# Exploring a minibinder against a bacterial hydrogenase expression/formation protein

The most distinctive residue at this site is a tryptophan, which presents its broad indole ring from one of the target's helices. The target is a bacterial hydrogenase expression/formation protein, and the site also includes several leucines, some acidic residues and a loop carrying proline and histidine.

Target sequence: MSEERTPLLVLGLGNVLLEDDGVGAAAVSLLLDRYDVPPEARVLDGGTLGLSLLPCLEGADAVILVDAVRADLAPGTFVRLDGDAVPPAVAGRLSPHQVGVADLLDGARWLGRYPRRLVLVGLVPASMDLAVGLSPAVRASLPELVERIAGEARALGVVFRPKTAGTEPAVGPHVDVARLARGQP

Starting binder, 88 residues: PSKYARFSREERKAMLRDFSARHQEMIASGRFAAVPESKPGDPEAGGKLFRGSLLFQYIMGRFKADPEQFSDEALNNLLEQLEEVLNQ

Modelled complex:
């Protein structure tokens, strides 16, 4: 049986416990809140999956990574990298006892399943202190980041359609986890 | 082209099991002498080697569970990567 690859994976990265390092999870949550996910795409919060992200990467023809991106620019500034610039930009984010996304991309390459298109989009962080929540600058830019994710997908032929102006709440894996994390009322 | 392509698929699977076992013995012995735990100016060097070993262990677990899911390309690439590590 040939294994068909999902046309697009949107993968949020980072640790929600480290302030702006949670921007990937926040962007995924907001994307799911504002857009219907087309059947050609999966949208995942990868911040806690570790080695189980490898099958997700193997199974994707194109990958949009969403993360905080350090640069000598004002906090909240949008940054985009593509192709071979991406793995170095996400290297070295984990302790010696964990496997980072750059390592998993190496694994996908060894298995002959490296994504044909690879893009990193993100925002420049203001702070990554131990705290839940985004800095004001990063939070203010979050809607733009989400629109740019949808734009990158469209450039790859994958159309996220905005939800109607109704009141239907976002219901994604991250939203469900966030409710559980906040616990009972 | 991989030097491992000349071997049969069954031979490559057996070689991969052997390379993986030798790699695990190297890690367990603490005699992986080619890479110091931390180099001056590169505090992540030891961590990267260790993280690579965790990735190999994960992939080898999948291989043991279902060797037939692994393409010839995957077998060749894994053999090449493990050989490179074992020759450090």
């Amino acid at each position: 049986m040939s294994e068909e690859r999902t046309p697009l994976l949107v993968l949020g990265l980072g640790n929600v416990l480290l302030e702006d390092d949670g921007v990937g999870a926040a962007a995924v949550s907001l994307l799911l809140d504002r857009y219907d996910v087309p059947p050609e795409a999966r949208v995942l919060d990868g911040g806690t999956l570790g080695l189980s992200l490898l099958p997700c990467l193997e199974g994707a023809d194109a990958v949009i990574l969403v993360d905080a991106v350090r640069a000598d620019l004002a906090p909240g500034t949008f940054v985009r990298l593509d192709g071979d610039a991406v793995p170095p930009a996400v290297a070295g984010r984990l302790s010696p006892h964990q496997v980072g996304v750059a390592d998993l991309l190496d694994g996908a390459r060894w298995l002959g399943r490296y994504p044909r298109r690879l893009v990193l989009v993100g925002l420049v962080p203001a702070s990554m202190d131990l705290a839940v929540g985004l800095s004001p600058a990063v939070r203010a830019s979050l809607p733009e980041l989400v629109e740019r994710i949808a734009g990158e997908a469209r450039a790859l032929g994958v159309v996220f359609r905005p939800k109607t102006a109704g009141t239907e709440p976002a219901v994604g894996p991250h939203v469900d986890v966030a409710r559980l994390a906040r616990g009972q009322p | 082209p991989s030097k491992y392509a000349r071997f049969s698929r069954e031979e490559r699977k057996a070689m991969l099991r052997d390379f993986s076992a030798r790699h695990q013995e190297m890690i367990a012995s603490g005699r992986f002498a080619a890479v110091p735990e931390s180099k001056p100016g590169d505090p992540e060097a030891g961590g990267k080697l260790f993280r690579g070993s965790l990735l190999f262990q994960y992939i080898m677990g999948r291989f043991k569970a279902d060797p037939e899911q692994f393409s010839d390309e995957a077998l060749n690439n894994l053999l090449e990567q493990l050989e490179e590590v074992l020759n450090q």

All the structures here were modeled, so read every effect on binding as a prediction rather than a measurement. Each mutant was made from the running best and compared with it, and substitutions always refer to the binder.

In the starting model, binder helices 2 and 3 gathered around target W110 and L111. Binder K48, R51 and R62 formed salt bridges with target D106, D103 and E58, respectively.

## 1. N76M

Binder N76, in helix 3, had no lasting contact with the target. Replacing it with methionine made the design rank far lower, so the start remained the running best.

M76 found no steady partner either, although binder L55 now touched target D103. These contacts did not explain the large drop.

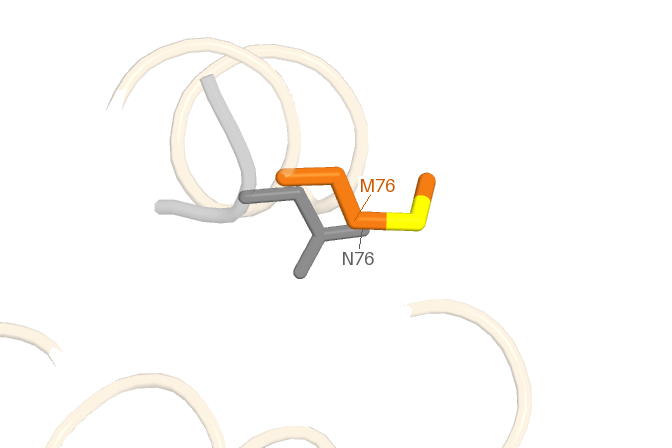
N76M is shown with the old side chain in gray and the new one in orange; target residues, blue in other close-ups, are too distant to appear. The close-ups each come from a single predicted structure, whose polar contacts are dashed; the text goes by what most predictions agree on, which may be fewer bonds.

## 2. G52K

Lysine replaced G52, a helix 2 glycine with no consistent target contact. The mutant outperformed the start in silico by a wide margin and became the running best.

K52 lay against target W110, while neighboring binder R51 gained contact with target H97 and a hydrogen bond to the backbone of target P96. Lysine's long hydrocarbon stem can cover an indole ring, which glycine cannot do. It also favors a helix more than glycine does, so both added packing and a steadier helix 2 may have contributed.

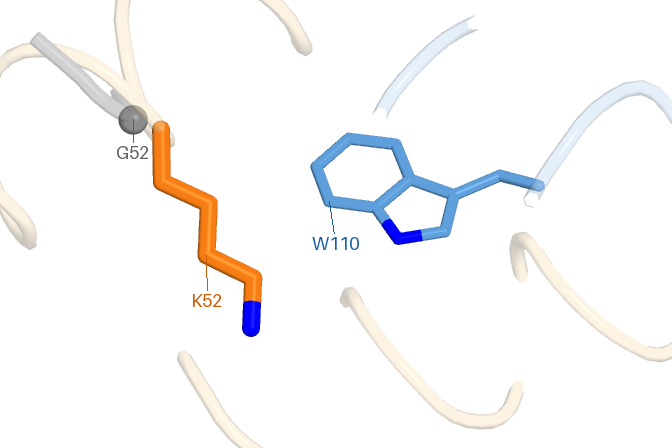
G52K is shown beside target W110.

## 3. F50I

F50 in helix 2 rested against target H97 and was changed to isoleucine. The ranking hardly moved, and F50 was kept.

I50 still met H97. This suggested that a branched aliphatic group could supply the contact about as well as an aromatic ring.

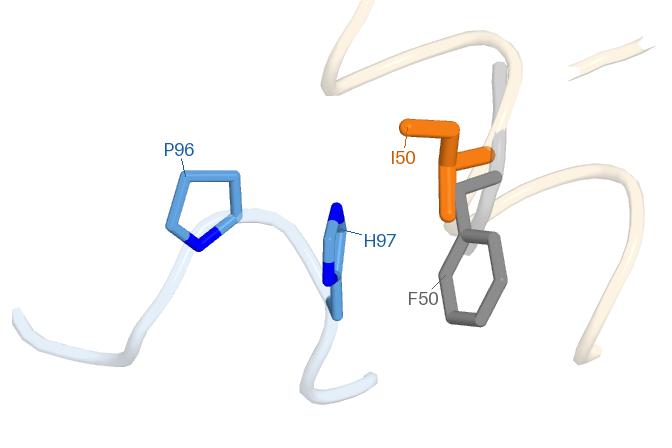
F50I is shown with target P96 and H97.

## 4. F56L

Leucine took the place of F56, a helix 2 residue that leaned on target W110. This substitution was predicted to improve binding, and the running best now carried G52K+F56L.

L56 touched the same tryptophan, with no new partner to account for the gain. Perhaps the smaller side chain fitted more comfortably among the binder residues surrounding the indole while keeping the surface hydrophobic.

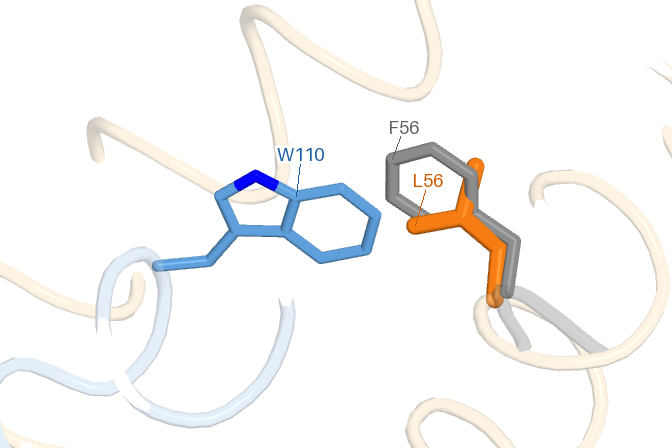
F56L is shown next to target W110.

## 5. V35Y

V35, in a binder loop and without steady target contact, was changed to tyrosine. The mutant ranked level with the running best and was not carried forward.

Y35 did not engage the target consistently either, so its larger ring probably had little to contribute. Elsewhere, binder L55 picked up a contact with target L104 without evident benefit.

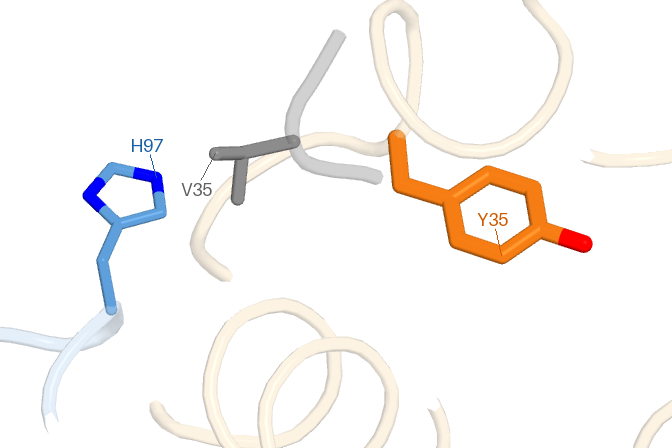
V35Y is shown with target H97.

## 6. R51K

This mutant put lysine at R51 in helix 2. The arginine had run along target P96, H97, Q98 and V99, hydrogen-bonded to the P96 backbone and formed a salt bridge with target D103. Predicted binding was essentially unchanged, and R51 stayed.

K51 lost the hydrogen bond and the H97 contact but kept the rest, including the salt bridge. A long, positively charged side chain therefore seemed sufficient, even without arginine's extra hydrogen-bond donors.

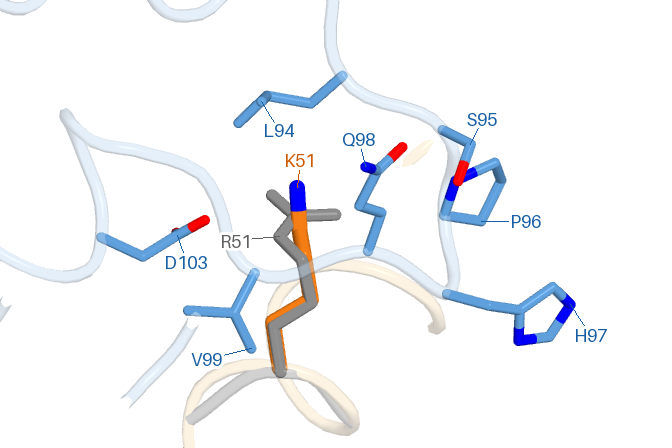
R51K is shown with target residues L94 through V99 and D103.

## 7. Q81N

Q81 in helix 3, which bordered target W110, was shortened to asparagine. The substitution was computed to be neutral and was not adopted.

N81 still reached the tryptophan. Apparently the contact did not require the full length of glutamine.

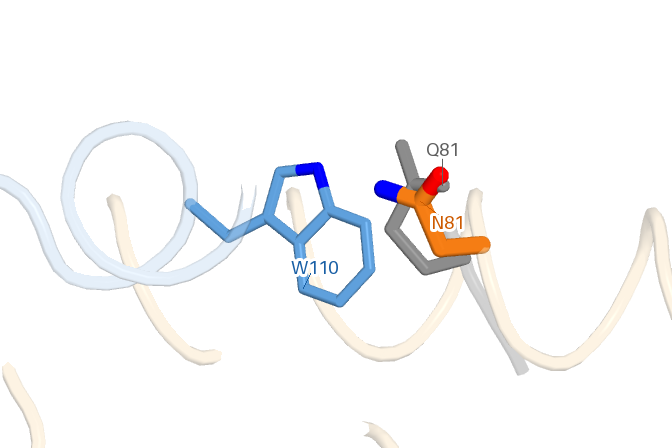
Q81N is shown alongside target W110.

## 8. V35A

Loop residue V35, which lacked a regular partner on the target, was trimmed to alanine. This neither raised nor lowered the ranking appreciably, so valine remained.

A35 only grazed target H97, and binder L55 again met target L104. With both a larger and a smaller residue tolerated, position 35 looked peripheral to the interface.

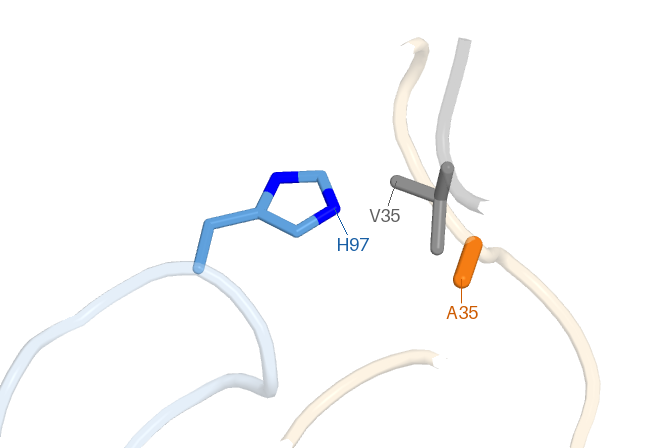
V35A is shown with target H97.

## 9. Y58S

Y58 in helix 2 covered target L51 and L54 before being replaced by serine. The mutant underperformed in silico and was set aside.

S58 retained contact only with target L51. A small polar side chain offers leucines little surface to bury against, so loss of the ring's bulk was the likely cost.

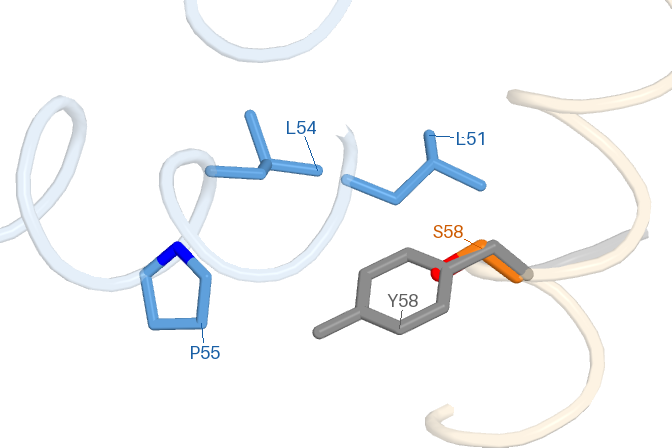
Y58S is shown with target L51, L54 and P55.

## 10. R51T

Threonine was substituted for R51, which had spanned the target loop from P96 to V99 and paired with target D103. The change was computed to be strongly unfavorable, and arginine was retained.

T51 merely brushed D103. The salt bridge, backbone hydrogen bond and loop contacts were gone, and binder F50 also lost target H97. Given that lysine had been tolerated, this position appeared to need reach and positive charge, although threonine removed both at once and could not separate their contributions.

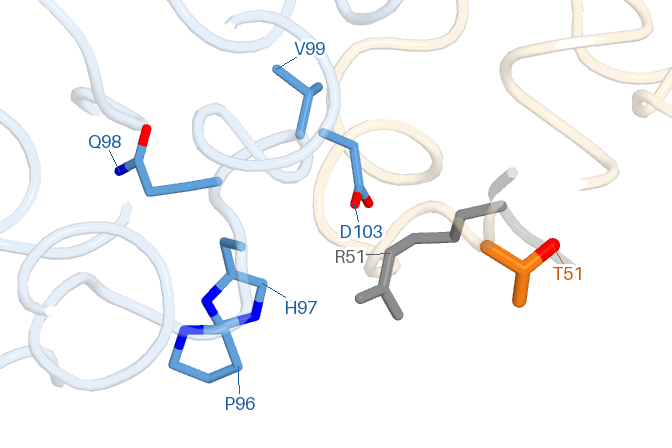
R51T is shown with target P96, H97, Q98, V99 and D103.

## 11. F70S

F70, in the binder loop ahead of helix 3, sat against target L111. Serine at this position was predicted to impair binding severely, and the running best was unchanged.

S70 made no steady contact, and the binder shifted on the target. Binder L54 lost target V99, while binder I59 lost target L54. Because the disruption extended into helix 2, the phenylalanine probably served as a hydrophobic anchor that helped set the binder's orientation.

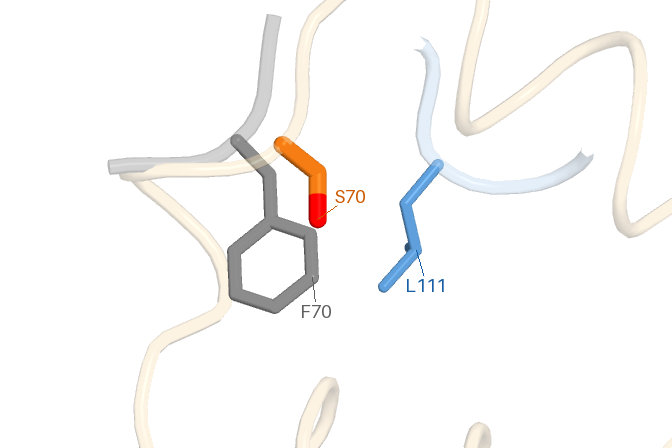
F70S is shown near target L111.

## 12. Q81V

Valine replaced Q81 at its contact with target W110. The two designs ranked about equally, and glutamine stayed.

V81 kept the tryptophan contact, and binder L55 added one with target L104. Since valine has no amide, side-chain hydrogen bonding seemed unnecessary at position 81.

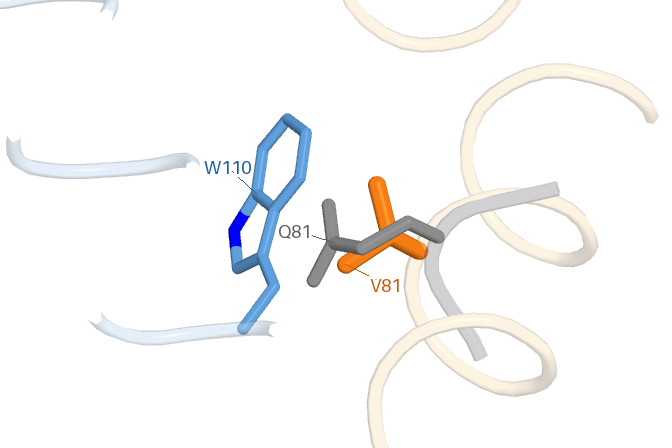
Q81V is shown beside target W110.

## 13. Q81F

The same glutamine beside target W110 was next changed to phenylalanine. This mutant ranked far lower than the running best and was dropped.

F81 still touched W110, so the contacts alone did not explain the result. As glutamine, asparagine and valine had all been acceptable, a plausible reading was that the large, rigid ring crowded the packing around the tryptophan.

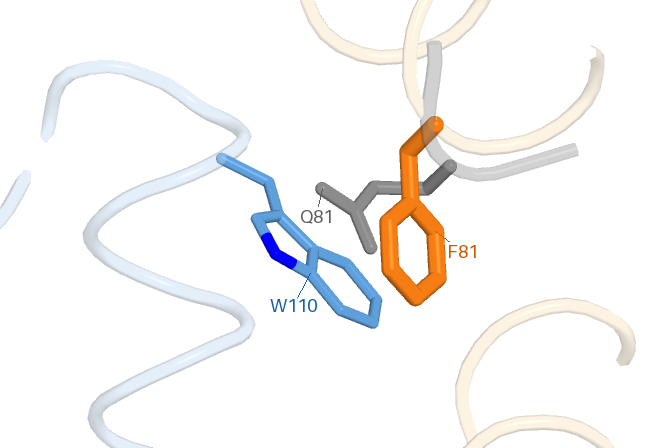
Q81F is shown with target W110.

## 14. N77K

N77 in helix 3 nestled against target W110 and hydrogen-bonded to its backbone. With lysine there, the design heavily underperformed in silico, so N77 was kept.

The modeling could not place this mutant reliably on the target, leaving its contacts unknown. A backbone hydrogen bond depends on distance and direction, and the longer, charged lysine may have been unable to reproduce the fit of the short amide.

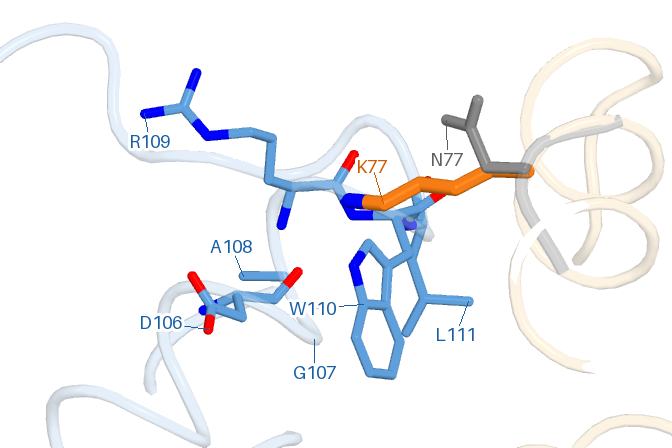
N77K is laid onto the earlier design's pose, with target residues D106 through L111 drawn.

## 15. Y58H

Histidine replaced Y58, the tyrosine lying over target L51 and L54. Predicted binding stayed about the same, and the substitution was not taken forward.

Like serine, H58 contacted target L51 but not target L54. Losing that contact was therefore unlikely to be the whole reason serine had fared worse. A flat ring of reasonable size, shared by histidine and tyrosine, fitted the results better.

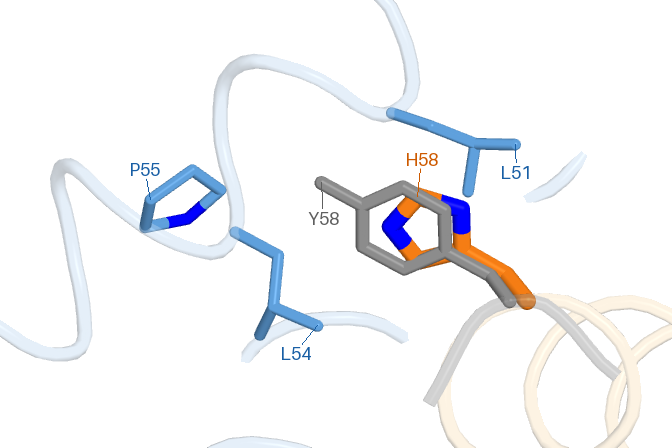
Y58H is shown with target L51, L54 and P55.

## 16. F50I

F50, still touching target H97, was again changed to isoleucine, this time with F56L present. The computed effect was negligible, and phenylalanine remained.

I50 preserved the H97 contact, while binder L55 gained target L104. The agreement between the two backgrounds supported the idea that position 50 did not need to be aromatic.

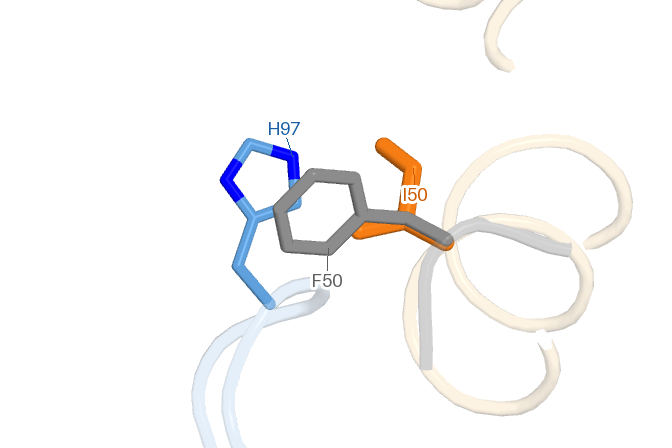
F50I is shown next to target H97.

## 17. E73R

E73 in helix 3 only skimmed target R109, W110 and G112. Reversing its charge with arginine left the ranking much as it was, and E73 was retained.

R73 made only glancing contact with target W110 and G112. Charge near target R109 might have been expected to matter, but this position was probably too exposed and loosely engaged to have much effect.

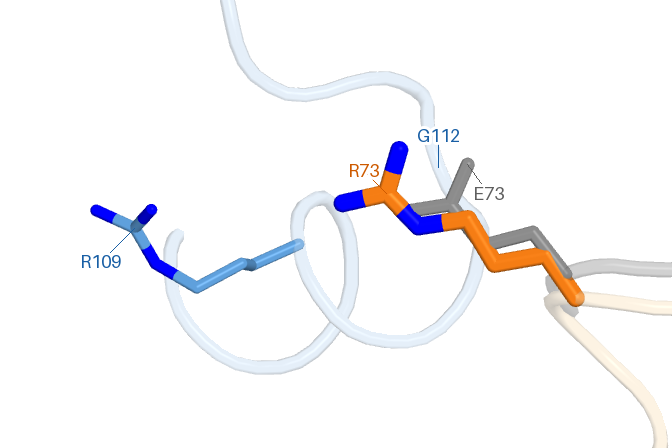
E73R is shown with target R109 and G112.

## 18. G47N

G47 in helix 2, in faint contact with target P96, was changed to asparagine. The mutant performed on a par with the running best in silico and was not adopted.

N47 settled against P96 and formed a hydrogen bond to target H97. Polar groups must give up bonds to water to pair with each other, which may explain why the added interaction brought no net gain.

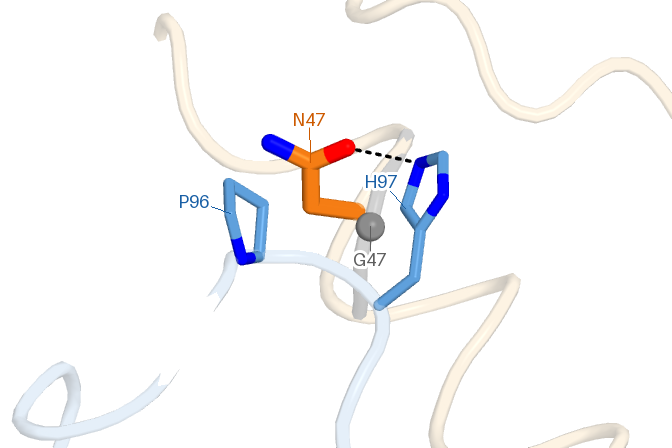
G47N is shown with target P96 and H97.

## The best design and what the target wants

The overall best design carried G52K+F56L. It ranked far higher than the start, and its interface was predicted with confidence.

Final sequence: PSKYARFSREERKAMLRDFSARHQEMIASGRFAAVPESKPGDPEAGGKLFRKSLLLQYIMGRFKADPEQFSDEALNNLLEQLEEVLNQ

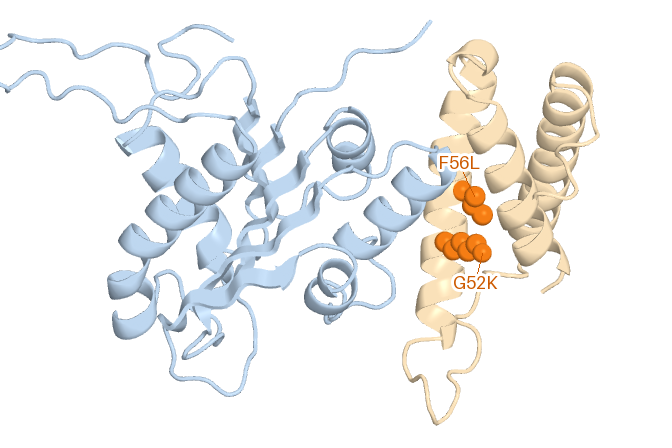
The final complex is shown with the target in pale blue, the binder in pale orange and the side chains of G52K+F56L as orange spheres.

The predictions favored a close but uncrowded fit around target W110, supplied by binder K52, L55, L56, I59, N77 and Q81. Lysine was much preferred to glycine at 52, and leucine was preferred to phenylalanine at 56. Position 77 favored asparagine with its hydrogen bond to the target backbone, while 81 accepted modestly sized side chains, polar or not.

Against the target's leucines, the models favored a large hydrophobic residue at binder position 70 and a ring at 58. Binder position 51 called for a long cation, arginine or lysine, to follow the target loop and pair with target D103. Binder L54, L55, I59, R62 and A74 also lined the interface, but their preferences were untested.

The predictions argued against short polar residues at binder positions 51, 58 and 70, lysine at 77, phenylalanine at 81 and, for unclear reasons, methionine at 76. Binder positions 35, 47, 50 and 73 tolerated the substitutions tried, with no predicted gain even when new contacts appeared.